What a nanobody needs to hold a DUF3717 domain

The target is a DUF3717 domain-containing protein from Burkholderiaceae, and the chain used here may be only one domain of it. The binder is a nanobody of 117 residues. Every pose and every verdict on binding below was computed from predicted structures; nothing was measured in a lab.

Target sequence: MPSDTYSISELEIAINYWRERFPSRGDELALCPEASALATLYASMIVHAQQTFSFQEQNGRVRAALDAAYEVLQR

Starting nanobody: QVQLQESGGGLVQPGGSLRLSCAASGFTTPIIEWRWYRQAPGEEREFVAFIIVSTGRTNYADSVKGRFTISRDNGKNTLYLQMNSLKPEDTAVYFCVADDYSGEESWGQGTQVTVSS

Co-folded model of the target and the binder:
């Protein structure tokens, strides 16, 4: 039973996982869909000074990206 | 054109069981998460369950834990909801929902479940 609460640090780690898995190349500066979804959440947390978030309250793109990253990283 | 089609709803007595199915067609990118929602008359839509495709991780609303099981068919783009020990408060229209890799969220038209003696 993984914890439902994630920290902003755990989110940063997941963003970096996806960035390393699909690095920008040549003229393509856009983040992959997974990194992009997580980065949007991260930006919102910074703006609102949030330190944690609920996994189940996120949209499916965020949940899938986090879950896949941490299956590999073993949270 | 993306379509989600629910089936398997119906009238059942309290304590009974139903199995809902949802068939997906027309998706151009893989589905990454499936969900069930439900809506009773005069109420807001309520989350029921989700399943994450890549990991198989599931989650349930507290009101259905231990009674409902979400699952999917790996090869057929089909989602299921096994509903056991049904109660009158489970009466609702049940909606299949899918998020795909492009970020598009799709909703079915719903299937009616009525639990009444």
């Amino acid at each position: 039973m993984p914890s439902d609460t994630y920290s902003i640090s755990e989110l940063e780690i997941a963003i970096n996982y996806w960035r390393e898995r699909f690095p920008s190349r040549g003229d393509e500066l856009a983040l992959c869909p997974e990194a992009s979804a997580l980065a949007t959440l991260y930006a919102s947390m910074i703006v609102h000074a949030q330190q944690t978030f609920s996994f189940q309250e996120q949209n499916g793109r965020v949940r899938a990206a986090l879950d896949a990253a941490y299956e590999v990283l073993q949270r | 054109q993306v379509q989600l089609q629910e089936s398997g709803g119906g009238l059942v007595q309290p304590g009974g069981s139903l199995r809902l199915s949802c068939a997906a067609s027309g998706f151009t990118t893989p589905i990454i998460e499936w969900r069930w929602y439900r809506q009773a008359p005069g109420e807001e839509r309520e989350f029921v369950a989700f399943i994450i495709v890549s990991t198989g991780r599931t989650n349930y609303a507290d009101s259905v834990k231990g009674r409902f099981t979400i699952s999917r068919d790996n090869g057929k783009n089909t989602l299921y909801l096994q509903m056991n020990s049904l109660k009158p408060e489970d009466t609702a229209v049940y909606f299949c929902v899918a998020d795909d890799y492009s970020g598009e969220e799709s909703w079915g038209q719903g299937t009616q479940v009525t639990v009444s003696s």

Residues are numbered sequentially along each chain, so the nanobody numbers do not follow an antibody scheme.

In its modelled pose, the starting design used all three CDRs against a mostly helical face of the target. In CDR1, I32 rested against target R61 and A64, E33 formed a salt bridge with target R63, and R35 sat near that same arginine, positive beside positive. In CDR2, F50 and I52 covered target F55 and R63, T55 hydrogen-bonded to target D67, R57 made a salt bridge with D67, and N59 hydrogen-bonded to target Q56. In CDR3, D99 hydrogen-bonded to the backbone of target G60, while Y101 lay against target P33 and hydrogen-bonded to E34.

Each mutant below was built on the current lead, meaning the best design up to that point.

1. F50W and I52P, both in CDR2, were evaluated together for their effect on binding, and the predicted call was strongly unfavorable. The current lead stayed as it was. F50 had rested against target F55, Q56 and R63, and I52 against F55, R63, A64 and D67. With both replaced, the model no longer placed the binder with confidence. Tryptophan is larger than phenylalanine and proline is rigid, so either may have disturbed the loop; the pair cannot be separated.

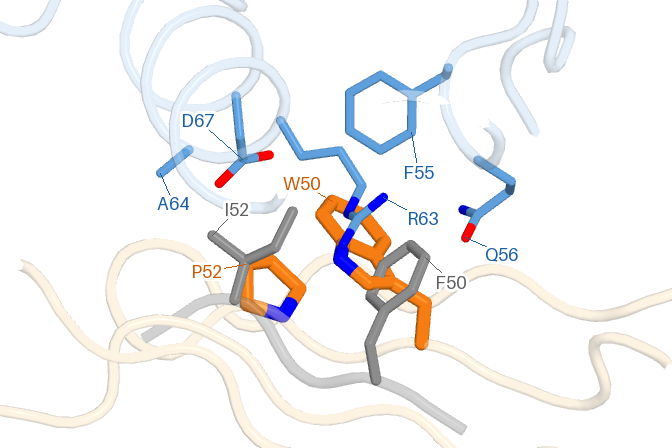
Close-up of F50W and I52P, with the old side chains in gray, the new ones in orange and target residues F55, Q56, R63, A64 and D67 in blue. Throughout, dashed lines are the polar contacts of just the one model drawn; some don't hold up in repeat predictions, and the text doesn't count them.

2. The next mutant combined R35W in CDR1 with S54Y and R57S in CDR2. It was predicted to bind the target far less avidly than the current lead, which was kept. R35 had sat near target R63, S54 had made only slight contact with A68 and E71, and R57 had paired with D67. The predicted pose became unreliable. A likely contributor is R57S, since serine has no charge to offer D67, but three mutations arrived at once.

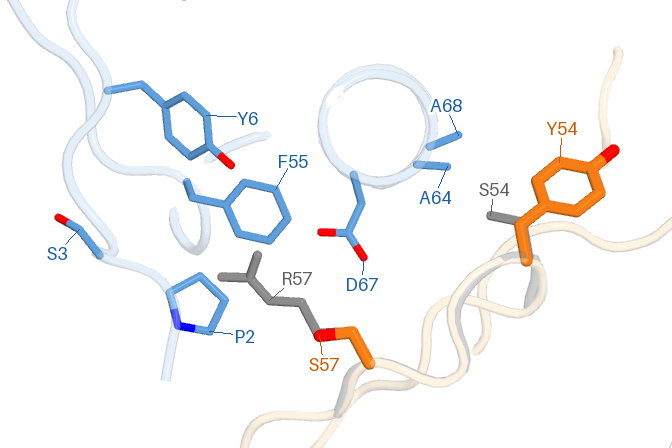
Close-up of R57S and S54Y laid onto the earlier design's pose, with target residues P2, S3, Y6, F55, A64, D67 and A68.

3. Two changes were made to the binder: S54V in CDR2 and Y101K in CDR3. The predicted outcome for binding was essentially no change, and the current lead was retained. V54 gained a contact with target A68. K101 gave up the tyrosine's contact with P33 and its hydrogen bond to E34, forming a salt bridge with E34 instead. Nearby, T55 lost contact with E71, and R57 kept less of its contact with D67. The new charge pair may have roughly offset what was lost.

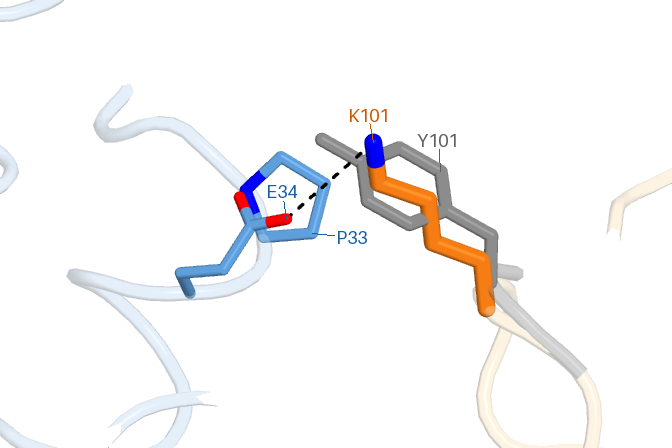
Close-up of Y101K, with target residues P33 and E34.

4. With S54R in CDR2 and G103N in CDR3 in place, the binder was predicted to outperform the current lead, and it became the new one. R54 reached target A68 more fully than S54 had, though it also came near R21, another positive charge. N103 touched R61 only lightly, as G103 had, and T55 lost its contact with E71. These contacts do not clearly explain the gain, because V54 had also reached A68 without any predicted benefit. Nor can the two mutations be told apart.

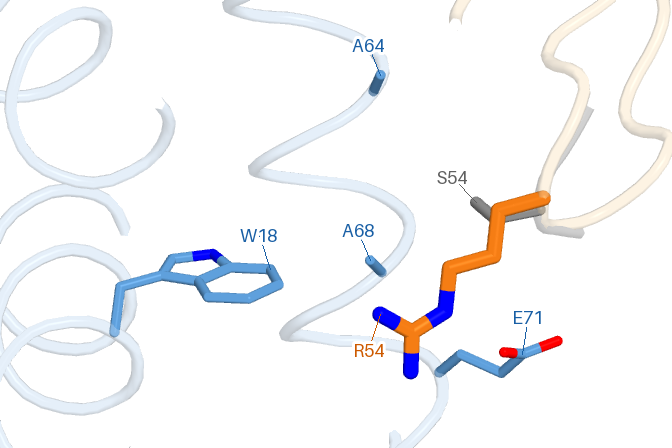
Close-up of S54R, with target residues W18, A64, A68 and E71.

5. I52T in CDR2 and Y101F in CDR3 were evaluated together, and the predicted call was strongly unfavorable. The lead did not change. I52 had covered target F55, R63, A64 and D67, while Y101 had rested against P33 and E34. The mutant had no dependable pose. Threonine is less greasy than isoleucine and may have covered the surface around F55 poorly, though Y101F could share the blame.

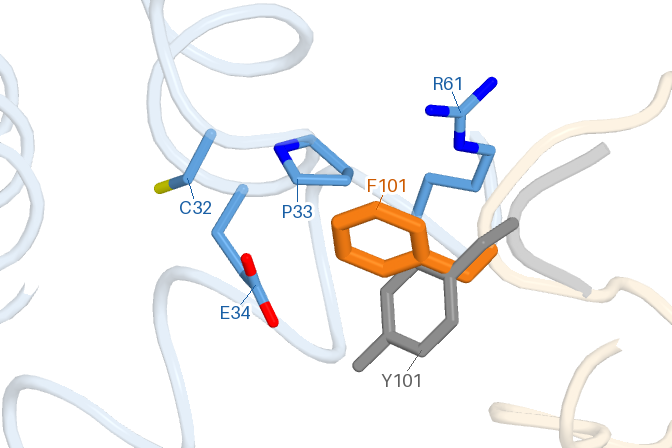
Close-up of Y101F laid onto the earlier design's pose, with target residues C32, P33, E34 and R61.

6. Three CDR2 mutations came next: R54Q, T55N and R57S. The resulting binder was expected to hold the target far less avidly than the current lead, so it was set aside. R54 had rested against target A68, T55 had hydrogen-bonded to D67, and R57 had formed a salt bridge with D67. The prediction no longer settled on a trustworthy pose. Losing the positive charge at 57 probably hurt, but the other two changes leave that unproven.

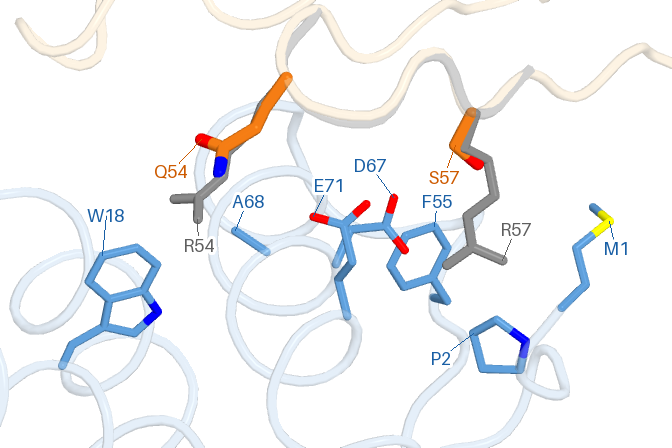
Close-up of R57S and R54Q laid onto the earlier design's pose, with target residues M1, P2, W18, F55, D67, A68 and E71.

7. A single change was made to CDR2: T55K. The predicted outcome was a decline, plain but not drastic, and the lead was kept. T55 had touched target D67 and hydrogen-bonded to its side chain. K55 hydrogen-bonded to the backbone of D67 instead and rested against E71. Lysine's positive charge might seem welcome beside two acids, yet its greater length probably suited this spot less well than compact threonine.

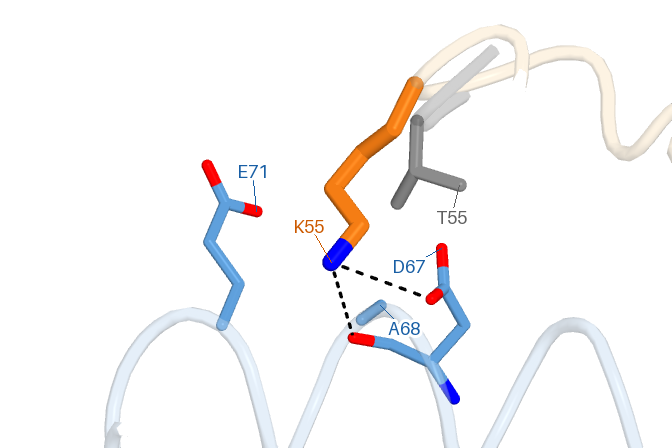
Close-up of T55K, with target residues D67, A68 and E71.

8. With E33W in place in CDR1, the binder was predicted to fall far behind the current lead, which stood. E33 had rested against target G60 and formed a salt bridge with R63. The modelled complex lost its confident placement. Because this mutation was made alone, the predicted loss belongs to it. Tryptophan cannot offer R63 a negative charge, which is the likeliest reason.

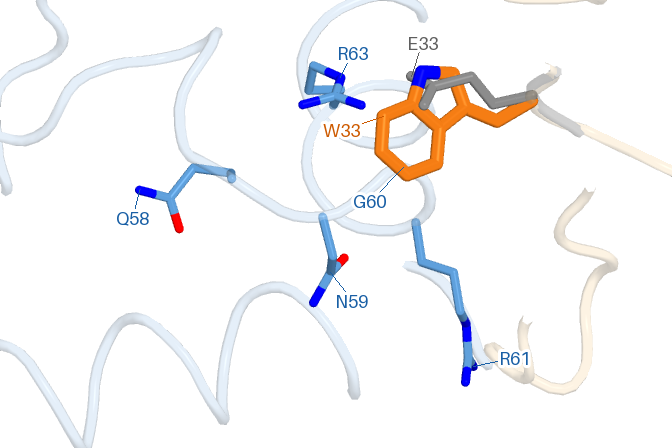
Close-up of E33W laid onto the earlier design's pose, with target residues Q58, N59, G60, R61 and R63.

9. R35S in CDR1 was combined with F50K and R57N in CDR2, and the predicted call was strongly unfavorable. The lead was unchanged. R35 had sat near target R63, F50 had covered F55 and R63, and R57 had paired with D67. No reliable pose emerged. R35S removed one positive charge near R63, but F50K may have put another there while also removing an aromatic ring. The three effects remain tangled.

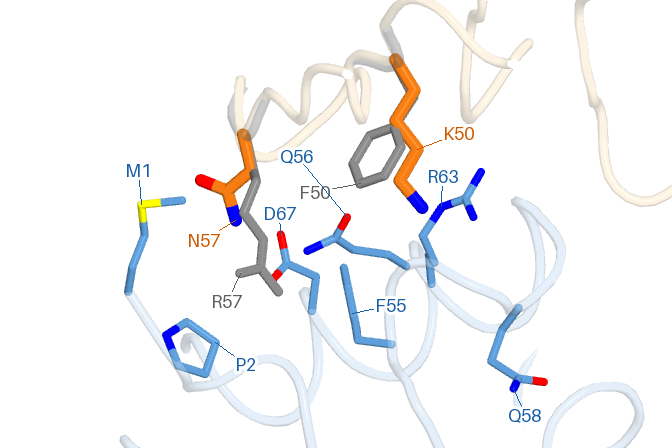
Close-up of R57N and F50K laid onto the earlier design's pose, with target residues M1, P2, F55, Q56, Q58, R63 and D67.

10. The next mutant carried F50Y, I52L and T55Y, all in CDR2. It was predicted to bind the target far less avidly than the current lead, and it was not carried forward. F50 and I52 had covered target F55 and R63, and T55 had hydrogen-bonded to D67. The model could not place the mutant with confidence. The first two swaps are fairly conservative, so the much bulkier tyrosine at 55 is a reasonable suspect, though not an isolated one.

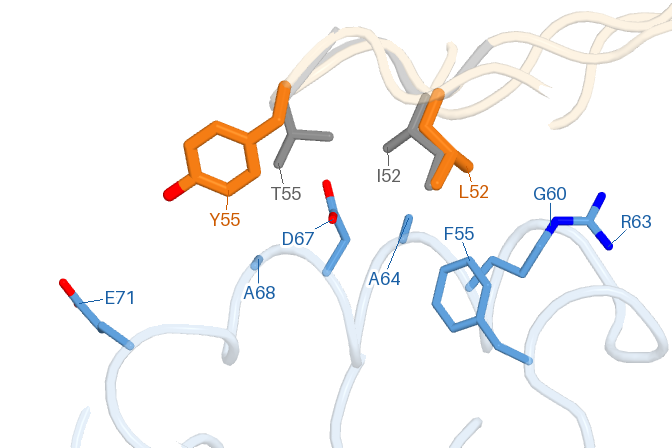
Close-up of I52L and T55Y, with target residues F55, G60, R63, A64, D67, A68 and E71.

11. One change was made to the binder: R57N in CDR2. The predicted outcome for binding was a large decline, and the lead stayed put. R57 had rested against target F55 and formed a salt bridge with D67. After the swap, confidence in the pose was gone. Asparagine is polar but uncharged, so the missing salt bridge is the natural explanation. Here no other mutation could be responsible.

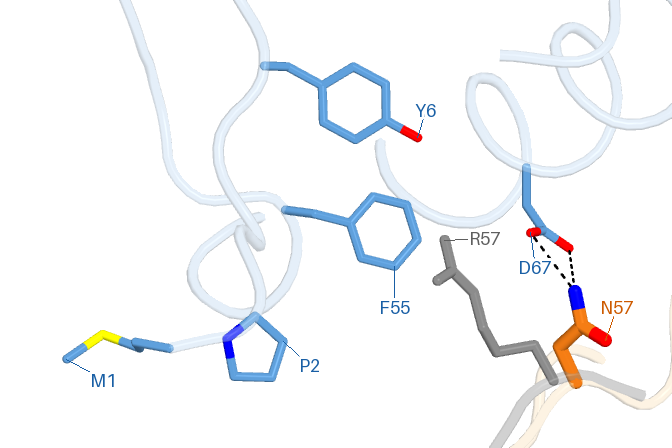
Close-up of R57N, with target residues M1, P2, Y6, F55 and D67.

12. With E33D in CDR1, R54P in CDR2 and Y101H in CDR3, the binder was predicted to underperform the current lead by a wide margin. The lead was kept. E33 had paired with target R63, R54 had rested against A68, and Y101 had covered P33 and E34. The mutant's placement was not credible. Aspartate keeps the negative charge but is shorter than glutamate, which may have weakened its reach to R63; the other two changes may matter as much.

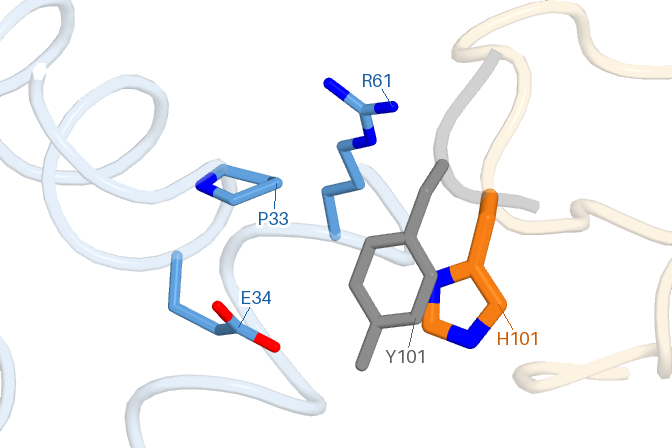
Close-up of Y101H, with target residues P33, E34 and R61.

13. I32V, a single CDR1 mutation, was evaluated for its effect on binding, and the predicted call was favorable. It became the current lead. I32 had rested against target R61 and A64; V32 kept the contact with A64 but lost the one with R61. On contacts alone this looks like a small loss, so they do not explain the result. Valine is slightly smaller and just as greasy, and may simply have fitted better.

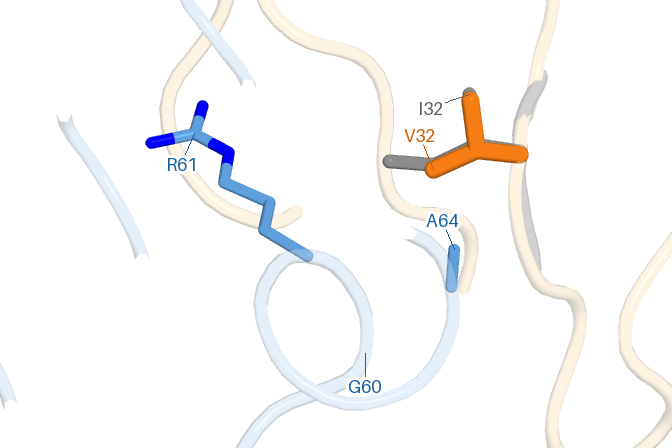
Close-up of I32V, with target residues G60, R61 and A64.

14. F50E and I52W in CDR2 were joined by Y101R in CDR3. This binder was expected to hold the target far less avidly than the current lead, which remained. In that lead, F50 lay against target R63, I52 covered F55, R63, A64 and D67, and Y101 touched P33, E34 and R61. The mutant had no convincing pose. Glutamate could in principle pair with R63, but R101 would bring a positive charge towards R61, a possible source of repulsion. No single culprit can be named.

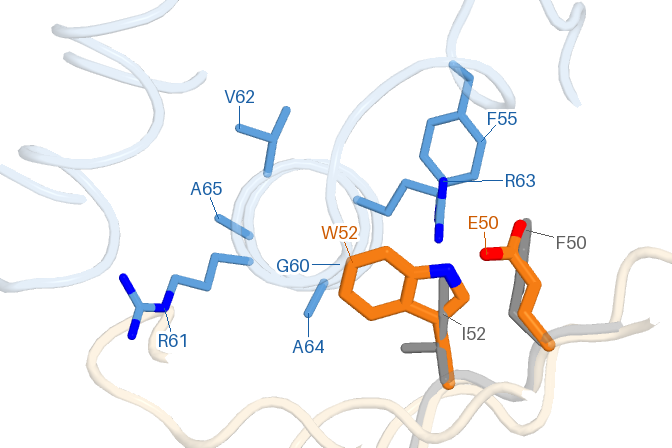
Close-up of I52W and F50E laid onto the earlier design's pose, with target residues F55, G60, R61, V62, R63, A64 and A65.

15. Three changes were made: T29S in CDR1, with D100S and E104G in CDR3. The predicted outcome was an improvement, and this mutant became the current lead. Residue 29 had no steady contact before or after. D100 had used its backbone to hydrogen-bond to target R61, whereas S100 touched R61 only lightly, as did G104. Meanwhile D99 gained a salt bridge with R61, V32 regained contact with R61, and T55 reached E71; R54 lost a salt bridge with E71. The new pairing at D99 may have helped, but the three mutations share the credit.

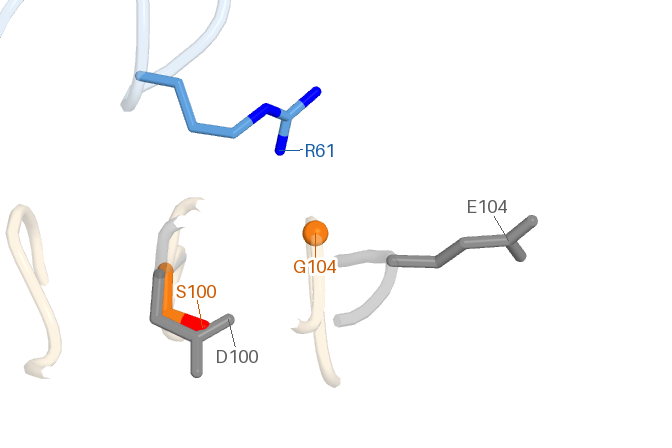
Close-up of D100S and E104G, with target residue R61.

16. With R54K and R57W in place in CDR2, the binder was predicted to trail the current lead badly. The lead was retained. K54 kept its contact with target A68, and W57 still rested against F55, but the salt bridge from position 57 to D67 was gone. Tryptophan is large and aromatic but uncharged, so it probably could not replace that pairing. R54K was present too, and its share is unknown.

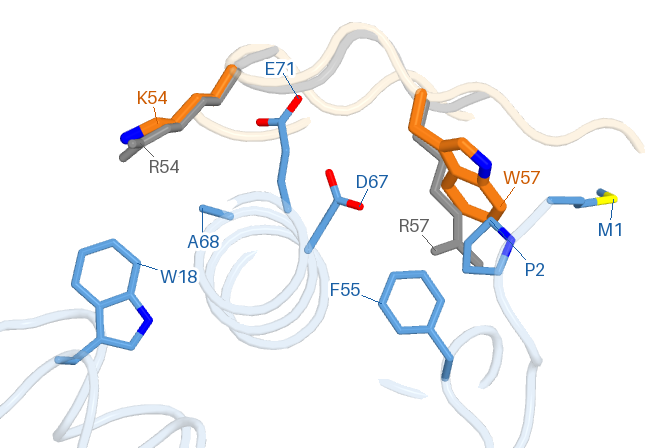
Close-up of R57W and R54K, with target residues M1, P2, W18, F55, D67, A68 and E71.

17. E33I in CDR1 and R57H in CDR2 were evaluated together, and the predicted call was strongly unfavorable. The lead held. E33 had formed a salt bridge with target R63 and R57 one with D67. The pose could no longer be trusted. Isoleucine has no charge and histidine is often neutral, so both pairings were probably weakened or lost, in proportions the pair cannot reveal.

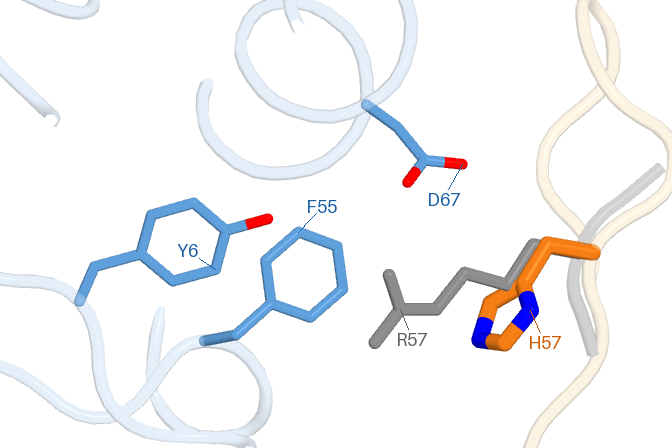
Close-up of R57H laid onto the earlier design's pose, with target residues Y6, F55 and D67.

18. The next mutant combined V32L and E33D in CDR1 with I52M in CDR2. It was predicted to bind far less avidly than the current lead, so nothing was carried forward. The binder shifted on the target. D33 kept the salt bridge with R63 but lost contact with G60, M52 lost A64, and L32 exchanged R61 for G60. F50 also came away from R63, despite a new salt bridge between D99 and R63. These modest changes in size may have upset the fit together.

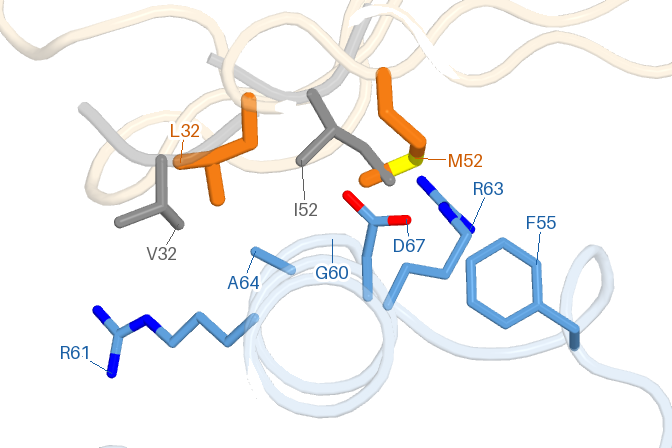
Close-up of I52M and V32L, with target residues F55, G60, R61, R63, A64 and D67.

19. A lone CDR2 change was made to the binder: F50I. The predicted outcome was a large decline, and the lead was unchanged. F50 had lain against target R63, and with isoleucine there the pose lost its confidence. Isoleucine is greasy but not aromatic, so the flat ring of phenylalanine probably matters beside this arginine.

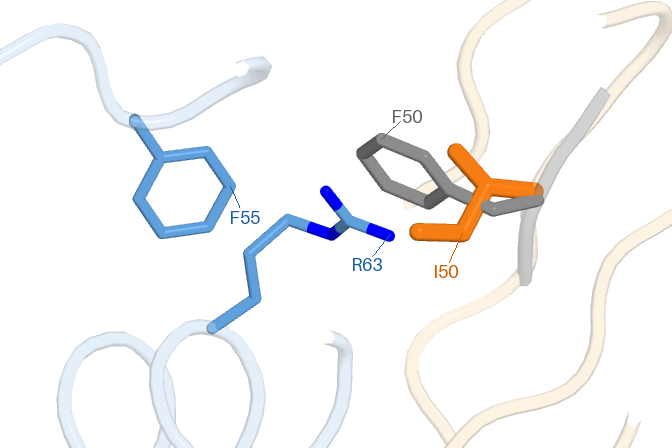
Close-up of F50I laid onto the earlier design's pose, with target residues F55 and R63.

The best design overall was therefore the mutant carrying S54R, G103N, I32V, T29S, D100S and E104G. It was predicted to bind far better than the starting nanobody, with a confident modelled interface.

Final nanobody: QVQLQESGGGLVQPGGSLRLSCAASGFTSPIVEWRWYRQAPGEEREFVAFIIVRTGRTNYADSVKGRFTISRDNGKNTLYLQMNSLKPEDTAVYFCVADSYSNGESWGQGTQVTVSS

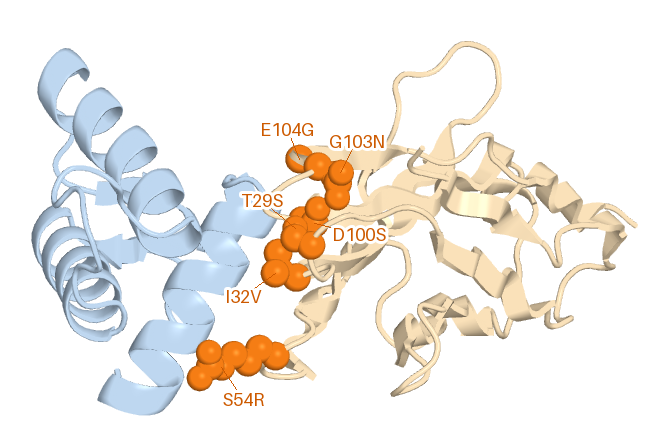
The whole final complex, with the target in pale blue, the binder in pale orange and the side chains that differ from the start as orange spheres.

What does this target want from a binder? The predictions favor matching its charges first. Position 57 wants arginine, facing target D67: asparagine failed there alone, and serine, tryptophan and histidine failed in company. Position 33 wants glutamate, facing target R63: tryptophan failed alone, while even aspartate appeared only in losing combinations.

Between those charges, the predictions favor a snug, greasy center. Phenylalanine is the safest choice at 50, where isoleucine failed alone and every other substitute failed in company. Isoleucine at 52 should probably stay, though its replacements were never tested alone. Valine at 32 was favored over isoleucine. At 55, small threonine was favored over lysine, and bulkier or other polar choices have no support.

The edges are less certain. Arginine at 54 came with a gain, but alongside G103N. Tyrosine at 101 is a sound default against target P33 and E34; lysine was tolerated in one pair, while phenylalanine, histidine and arginine appeared only in failures. Keeping D99 free to pair with target R61 also looks worthwhile, with serine at 100 and glycine at 104 beside it. Above all, avoid removing the charges at 33 and 57 or the aromatic ring at 50.